# Designing a nanobody against reactive intermediate/imine deaminase

The target is reactive intermediate/imine deaminase.

Target sequence: MSRQVIHTENAPAAIGTYSQAILVDNTLYLSGQIGLDPYSMELVEGIEAQIRRVFDNLKAVCEAAGGSLADIAKLNIFLTDLSNFQLVNQIMGEYFAQPYPARAALGVASLPKGALVEMDGIVIINQ

Starting nanobody, numbered sequentially along its chain: QVQLVESGGGLVQAGGSLRLSCAASGFTSSLSAVYWYRQAPGKEREWVAAISSSGDRTEYADSVKGRFTISRDNAKNTVYLQMNSLKPEDTAVYYCYVYSGGQYWGQGTQVTVSA

Computed backbone of the complex, before any changes:
């Protein structure tokens, strides 16, 4: 069983006790992403911009591992206001094509840095 | 063997300039993005500036925008922070950070700006 740390400058750098993702054999475990700009490390403003930034960050990490967003098998979505789930659905249509990933969406009390949305997932590479 | 060493700090009067260097050694490939952080006594470490691996994208904290310039010389594996129009609130230990197979911080260089 191989284990590899995945890192790209095209996603927010891991600062602290985590990695952007860990690849174990062909399974990629993504850290949660919030709407941080990869260089400034500041949240983008507004829920729509944050959702797009999260997907752009997840995409960058998937690509660094040799995959794409299409290889996400499970996507977990965390929102501080679950009424925004409809907007997540709309924006997902811009980033994903069928078949869509398995998915969960939860309302949470708060997210790091006052973020409005966070997502993590499990990716299967080399299918 | 990956090592980051900051230098160029010191004491300077308000309105003055300093140039910090972050020299990297032990990297097997080109550096990824490099970040400057600073930490004043009793405060949390805060982001200051970043530069992409190629140097084609730079970003600055609002508090330093227009006064600080980040640059890199990839042949020397060195990143620079030119600090102009320094203010007492810029007083801090300045750290560089890179991710390259792990998280690496330099030991820091002290910048002190007197009134």
């Amino acid at each position: 069983m191989s284990r590899q740390v995945i890192h790209t400058e095209n996603a927010p750098a891991a600062i602290g006790t985590y990695s952007q993702a860990i690849l174990v054999d062909n399974t990629l475990y993504l850290s949660g992403q919030i709407g941080l700009d990869p260089y400034s490390m500041e949240l983008v403003e507004g829920i729509e911009a944050q959702i797009r930034r999260v997907f752009d960050n997840l995409k960058a990490v998937c690509e660094a591992a040799g995959g794409s967003l299409a290889d996400i098998a499970k996507l977990n979505i965390f929102l501080t206001d679950l009424s925004n789930f409809q907007l997540v659905n709309q924006i997902m249509g811009e980033y994903f094509a069928q078949p869509y990933p398995a998915r969960a969406a939860l309302g949470v009390a708060s997210l790091p840095k006052g973020a409005l949305v966070e997502m993590d997932g499990i990716v299967i590479i080399n299918q | 063997q990956v090592q980051l060493v900051e230098s160029g700090g010191g004491l300077v009067q308000a309105g003055g300039s300093l140039r910090l260097s972050c020299a990297a050694s032990g990297f097997t490939s080109s550096l990824s993005a490099v970040y400057w952080y600073r930490q004043a006594p009793g405060k949390e470490r805060e982001w200051v500036a970043a530069i992409s691996s190629s140097g084609d994208r730079t970003e600055y904290a609002d508090s330093v925008k227009g006064r600080f310039t980040i640059s890199r010389d990839n042949a020397k594996n060195t990143v620079y922070l030119q600090m102009n129009s320094l203010k007492p609130e810029d007083t801090a230990v300045y750290y560089c950070y890179v991710y390259s197979g792990g998280q690496y911080w330099g030991q820091g260089t002290q910048v002190t700006v007197s009134a």

All structures and binding outcomes here are computed predictions, not experimental measurements.

## Around the target's His7 and Glu9

Q: Is changing the binder's alanine 33 to leucine and tyrosine 99 to phenylalanine a gain or a loss for binding?

A: The prediction is a wash, so the starting design remains the reference, the best design so far on which mutants are built. Like alanine, Leu33 rests against the target's Glu9 and Tyr39 and hydrogen-bonds to Glu9 through its backbone. Phe99 still meets target His7, suggesting that this contact can do without tyrosine's hydroxyl. Elsewhere, the salt bridge from binder Arg57 to target Asp37 disappears, as does binder Glu59's potentially repulsive approach to Asp37.

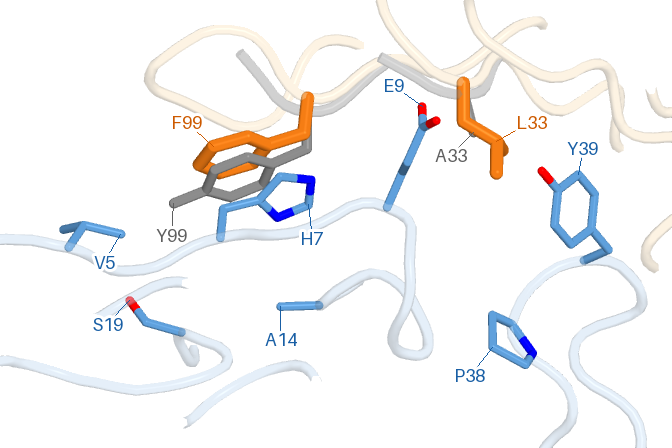
Alanine 33 to leucine and tyrosine 99 to phenylalanine, with old side chains gray, new ones orange, and target residues, including His7, Glu9 and Tyr39, blue. These views use one predicted model apiece and draw its polar contacts as dashes; only those that persist from model to model count as bonds in the text.

Q: Is alanine 33 to valine with tyrosine 99 to aspartate deleterious to binding?

A: Yes, severely so in the prediction, and the mutant cannot be placed reliably on the target. Aspartate removes the ring that lay against target His7 and adds negative charge near a site containing Glu9. Either could hurt, though valine may share the blame.

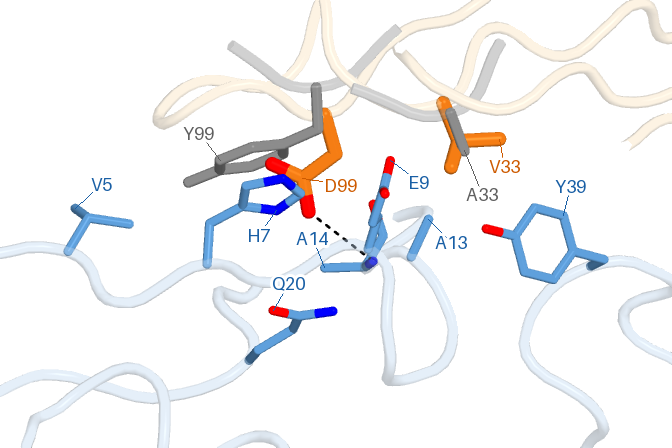
Tyrosine 99 to aspartate and alanine 33 to valine, near target His7, Glu9 and Tyr39.

Q: Is combining tyrosine 35 to tryptophan, tyrosine 99 to phenylalanine and glutamine 103 to asparagine an upgrade over the reference?

A: No, it is a large predicted downgrade, with no dependable binding geometry. In the reference, binder Gln103 hydrogen-bonds to the target backbone at Ala14, Gly16 and Tyr18. Asparagine carries the same amide on a shorter arm and may not span that network.

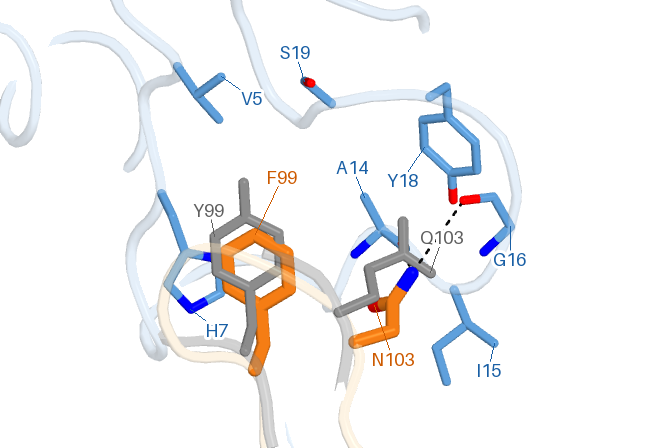
Glutamine 103 to asparagine and tyrosine 99 to phenylalanine, near target His7, Ala14, Gly16 and Tyr18.

Q: How would alanine 33 to leucine, arginine 57 to leucine and tyrosine 99 to leucine change the interaction?

A: They are expected to weaken it greatly, and no convincing complex emerges. Leucine cannot reproduce arginine's salt bridge to target Asp37 or offer target His7 a flat ring. The first mutant tolerates both Leu33 and the loss of that bridge, so suspicion leans toward position 99.

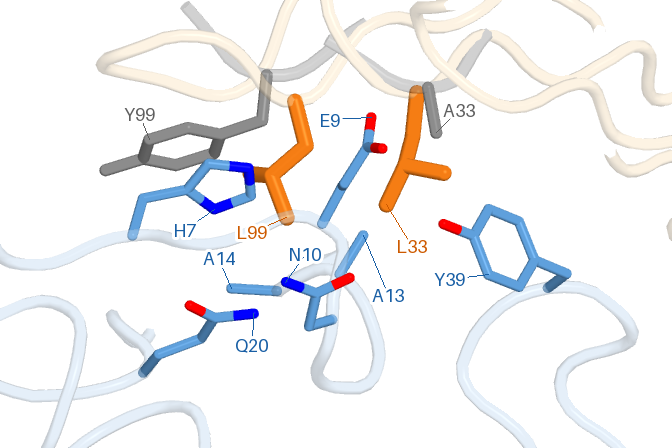
Alanine 33 to leucine and tyrosine 99 to leucine, overlaid on the reference pose near target His7, Glu9 and Tyr39.

## Between the target's Ala13 and Tyr39 loops

Q: Would tyrosine 35 to tryptophan with tyrosine 99 to phenylalanine make a stronger or a weaker candidate?

A: Weaker, according to the model. Binder Tyr35 touches the target's Ala13, Tyr39 and Met41 and hydrogen-bonds to the Pro38 backbone. Trp35 bonds to the Tyr39 backbone instead and packs only against Ala13. Phe99 adds contact with target Val5, apparently too little to compensate. The earlier mutant that also carries Asn103 fares worse still, so shortening Gln103 seems costly in this setting.

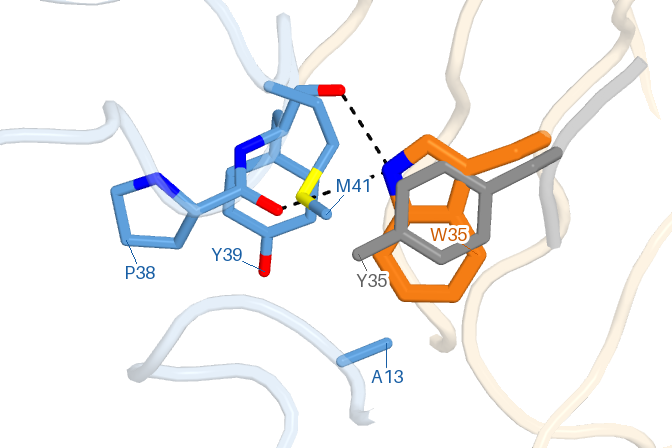
Tyrosine 35 to tryptophan, among target Ala13, Pro38, Tyr39 and Met41.

Q: Is tyrosine 35 to leucine with glutamine 103 to tryptophan a gain or a loss?

A: Seemingly neither, as predicted binding holds level, but the nanobody sits differently. Leu35 only grazes the target's Ala13 and Ile15. Position 103 leaves the target backbone around Gly16, and its new ring lies against Glu9 and Tyr39, bonding to the Glu9 backbone. These new contacts may offset the lost ones.

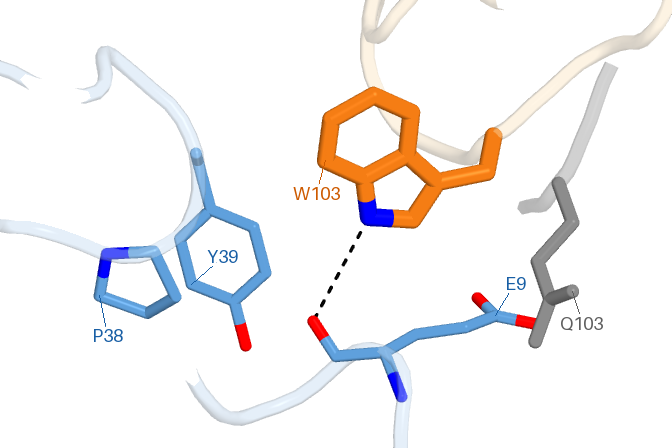
Glutamine 103 to tryptophan by target Glu9, Pro38 and Tyr39, with the old binder overlaid on the new pose.

Q: Is it deleterious to change serine 53 to lysine, glutamate 59 to serine and tyrosine 99 to arginine?

A: Yes, predicted binding falls sharply, leaving no trustworthy pose. The mutations remove a hydroxyl that bonds to target Glu9, shorten a side chain touching target Tyr39 and Ser40, and replace the ring beside target His7. Extra positive charge might seem suited to a site with acidic residues, but it does not appear to make up for these changes.

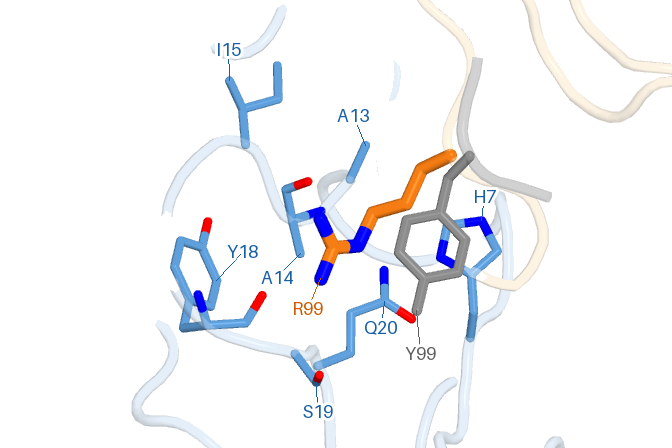
Tyrosine 99 to arginine, overlaid on the reference pose near target His7, Ala13 and Ile15.

Q: Is alanine 33 to glycine with arginine 57 to lysine an upgrade?

A: No, the model makes it a steep downgrade and finds no reliable placement. Glycine removes the methyl group facing target Glu9 and Tyr39 and may loosen the binder's loop. Lysine keeps arginine's charge but lacks its flat tip, which may suit Tyr39. The effects cannot be separated.

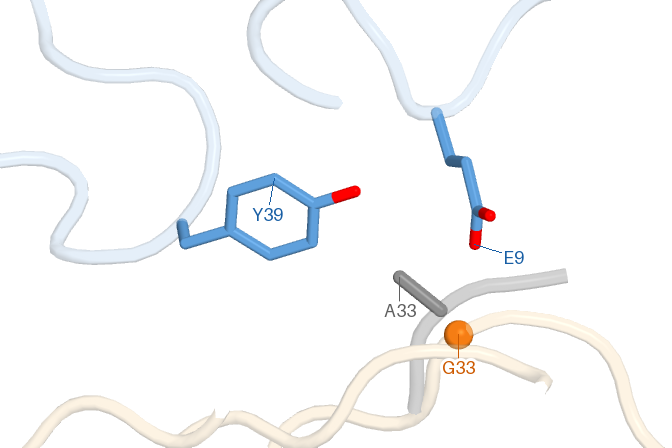
Alanine 33 to glycine, beside target Glu9 and Tyr39.

Q: How would alanine 33 to lysine with glutamine 103 to asparagine change the interaction?

A: The pair is predicted to strengthen it, and this mutant becomes the reference. Lys33 keeps alanine's contacts and adds hydrogen bonds to the target backbone at Glu9, Ala11 and Pro38, whose carbonyl oxygens suit a charged amine. Asn103 retains only the bond to target Gly16, and binder Arg57 loses its salt bridge. Lysine looks the likelier source of the gain, though it is not tested alone.

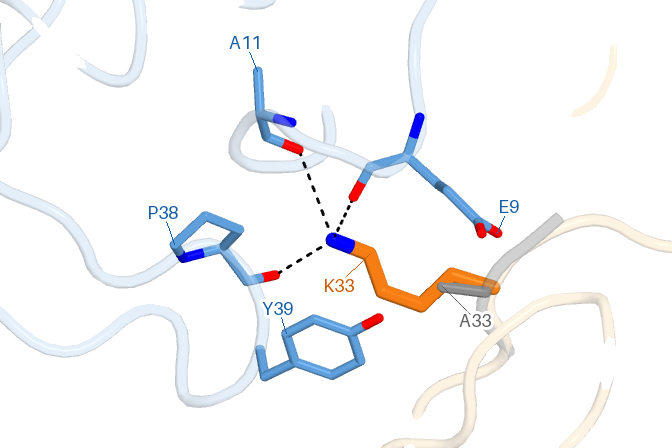
Alanine 33 to lysine, among target Glu9, Ala11, Pro38 and Tyr39.

Q: Would serine 32 to aspartate with tyrosine 35 to tryptophan give a stronger or a weaker candidate?

A: Neither, as it is computed to be about equivalent, and the reference stays. Where serine hardly reaches the target, Asp32 hydrogen-bonds to His7 but approaches the like-charged Glu9. Trp35 shifts its backbone bond from target Pro38 to Tyr39 and keeps contact with Met41. Binder Tyr99 gains contact with target Ala13, while binder Trp47 and Asn103 lose hydrogen bonds, so the changes plausibly cancel.

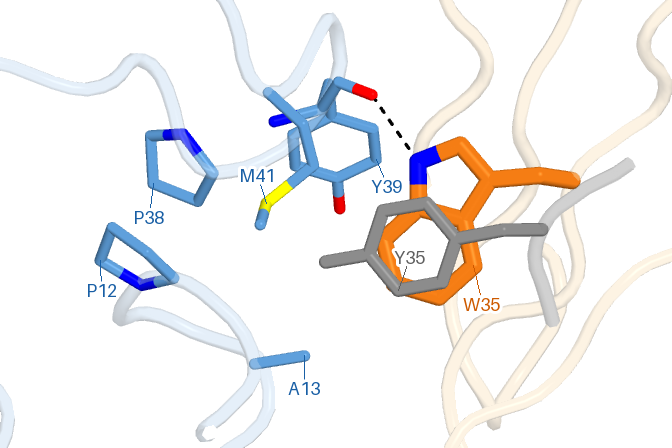
Tyrosine 35 to tryptophan, near target Ala13, Pro38, Tyr39 and Met41.

## Along the target from His7 to Ile15

Q: Do lysine 33 to leucine, tyrosine 97 to serine and tyrosine 99 to phenylalanine add up to a gain or a loss?

A: A heavy loss is predicted, with no well-defined complex. Leucine gives up lysine's bonds to the target backbone, and serine removes a ring resting on target Ala13 and Ile15. Losing both may be too much in this setting, but the contacts single out no culprit.

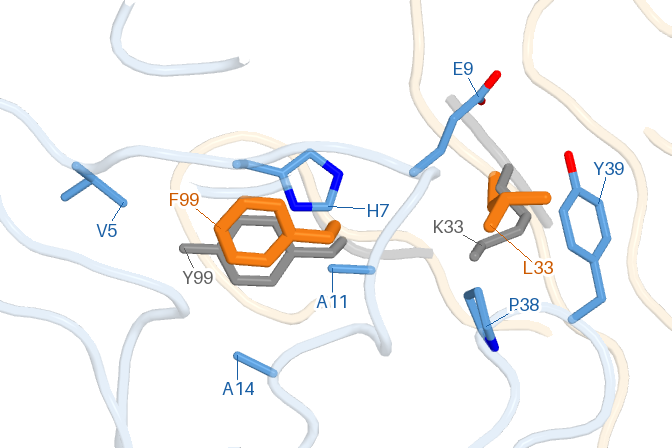
Lysine 33 to leucine and tyrosine 99 to phenylalanine, near target His7, Glu9 and Tyr39.

Q: Is serine 53 to asparagine with tyrosine 99 to arginine deleterious?

A: Yes, modelled binding is far poorer and the pose is uncertain. The small Ser53 holds target Glu9 through both backbone and hydroxyl, an arrangement that a bulkier amide could disturb. Flexible arginine may also be a poor substitute for the ring against target His7.

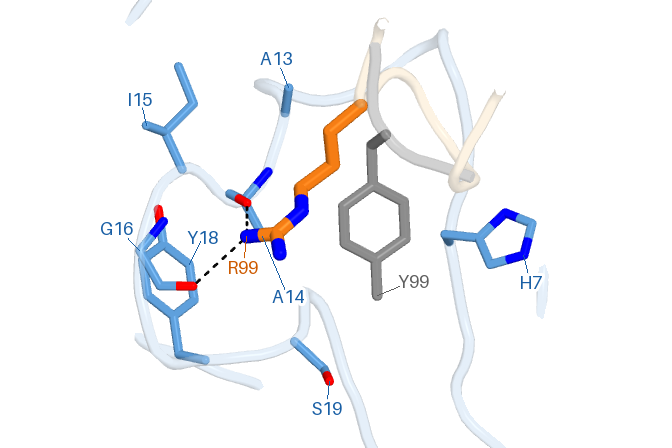
Tyrosine 99 to arginine, near target His7, Ala14 and Ile15.

Q: Is combining alanine 50 to aspartate, serine 53 to leucine and tyrosine 99 to arginine an upgrade?

A: No, it is a major computed downgrade without a credible pose. Besides removing the ring at 99, it puts a charge where alanine meets target Tyr39 and takes a hydrogen-bonding hydroxyl away from target Glu9. Any of these could contribute.

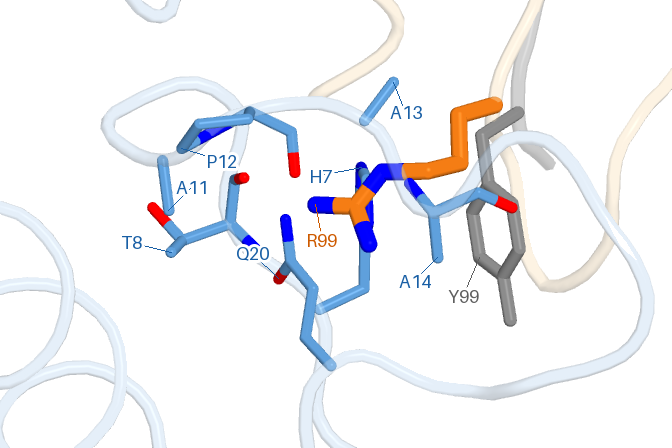
Tyrosine 99 to arginine, superimposed on the reference pose near target His7, Ala13 and Ala14.

Q: How would serine 32 to aspartate, tyrosine 35 to tryptophan and tyrosine 97 to serine change the interaction?

A: They are expected to strengthen it, and all three pass into the new reference. Asp32 again bonds to target His7, and Trp35 to the target's Tyr39 backbone. That pair alone is neutral, so Ser97 makes the difference here, although it gives up tyrosine's packing against target Ala13 and Ile15 and makes no lasting contact itself. The contacts do not explain the gain. Perhaps a small residue leaves room for Trp35, which would fit Ser97's poor showing in the earlier mutant that keeps Tyr35.

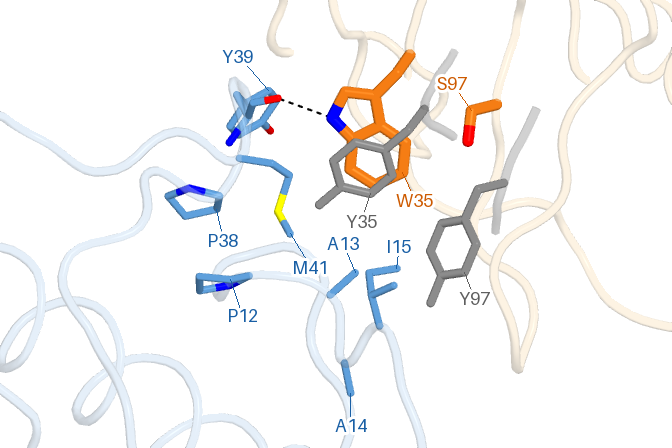
Tyrosine 35 to tryptophan and tyrosine 97 to serine, near target Ala13, Ile15, Tyr39 and Met41.

## Around the target's Tyr39

Q: Would lysine 33 to leucine with asparagine 103 to glutamine make a stronger or a weaker candidate?

A: Stronger, the model suggests, and this becomes the reference. Leu33 sheds lysine's bonds to the target backbone but still lies against Glu9 and Tyr39, and its own backbone bonds to Glu9. Gln103 touches target Ile15, as asparagine does. Binder Trp47 regains its bond to the target's Tyr39 backbone, and binder Tyr99 adds contact with target Ala14. The interface may simply settle better, with neither mutation earning sole credit.

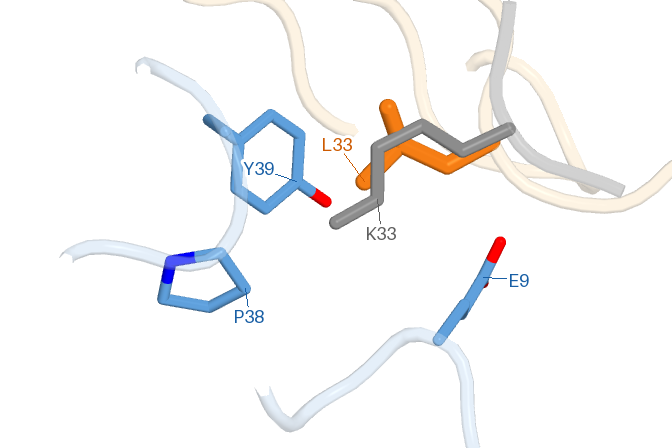
Lysine 33 to leucine, beside target Glu9, Pro38 and Tyr39.

Q: Is tryptophan 35 to phenylalanine with alanine 50 to glutamine a gain or a loss?

A: A large predicted loss, with no secure placement. Phenylalanine lacks the ring NH that bonds to the target's Tyr39 backbone and offers less surface to Ala13 and Met41. Glutamine may also crowd Tyr39 where alanine fits.

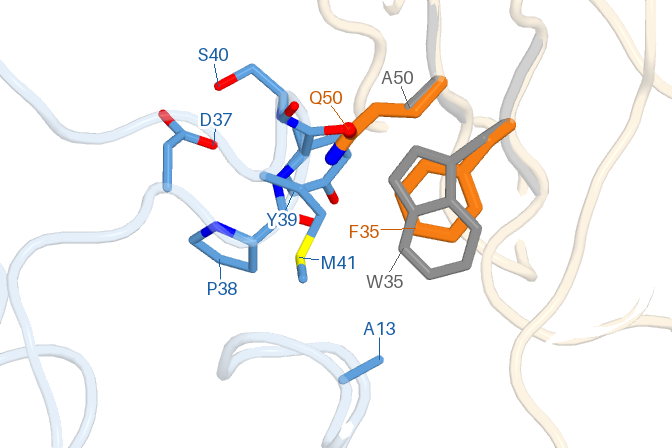
Tryptophan 35 to phenylalanine and alanine 50 to glutamine, overlaid on the reference pose near target Ala13, Tyr39 and Met41.

Q: Is it deleterious to change tryptophan 35 to tyrosine, isoleucine 51 to proline and arginine 57 to asparagine?

A: Yes, expected binding drops steeply, and the geometry is unresolved. Tyr35 may fit less well now that position 97 is small, and asparagine may fall short of target Tyr39. Binder Ile51 only brushes that residue, but proline could distort the strand that positions its neighbors.

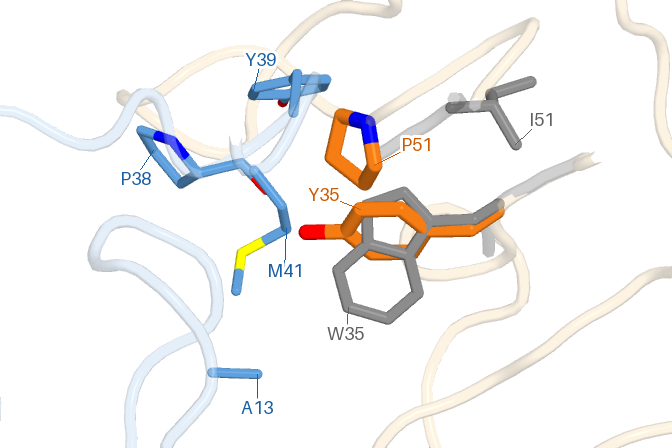
Tryptophan 35 to tyrosine and isoleucine 51 to proline, overlaid on the reference pose near target Ala13, Tyr39 and Met41.

## The whole interface

The best design overall differs from the start by serine 32 to aspartate, alanine 33 to leucine, tyrosine 35 to tryptophan and tyrosine 97 to serine. Its predicted binding is far better, and its interface is modelled with confidence.

Final sequence: QVQLVESGGGLVQAGGSLRLSCAASGFTSSLDLVWWYRQAPGKEREWVAAISSSGDRTEYADSVKGRFTISRDNAKNTVYLQMNSLKPEDTAVYYCSVYSGGQYWGQGTQVTVSA

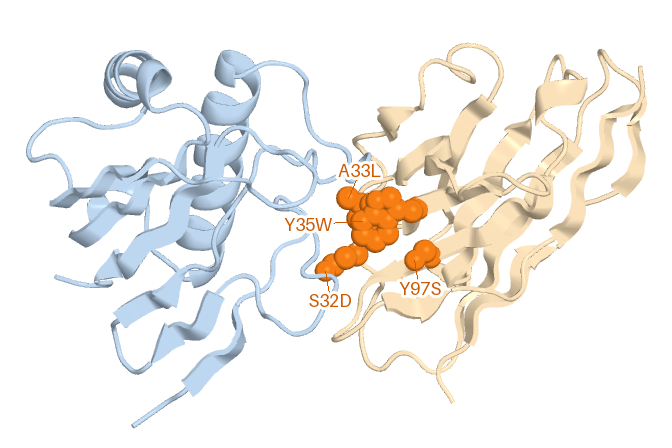
The final complex, with the target pale blue, the binder pale orange and side chains that differ from the start as orange spheres.

The predictions favor a binder that surrounds the target's Tyr39 while holding the loop from His7 to Ile15. Binder Leu33, Trp47, Ala50, Arg57 and Glu59 supply the packing around Tyr39, and Trp35 and Trp47 bond to its backbone. Trp35 also bridges target Ala13 and Met41, and is favored alongside a small serine at 97. On the other loop, binder Ser53 offers a hydroxyl to target Glu9, Asp32 bonds to target His7, the Tyr99 ring covers target His7 and Ala13 through Ile15, and Gln103 meets target Ile15. Position 33 accommodates leucine or lysine depending on the other mutations, and a salt bridge to target Asp37 appears dispensable.

The predictions disfavor nonaromatic residues at binder position 99, larger ones at 50 or 53, glycine or valine at 33 and proline at 51. Each appears only alongside other mutations, so these cautions remain inferences.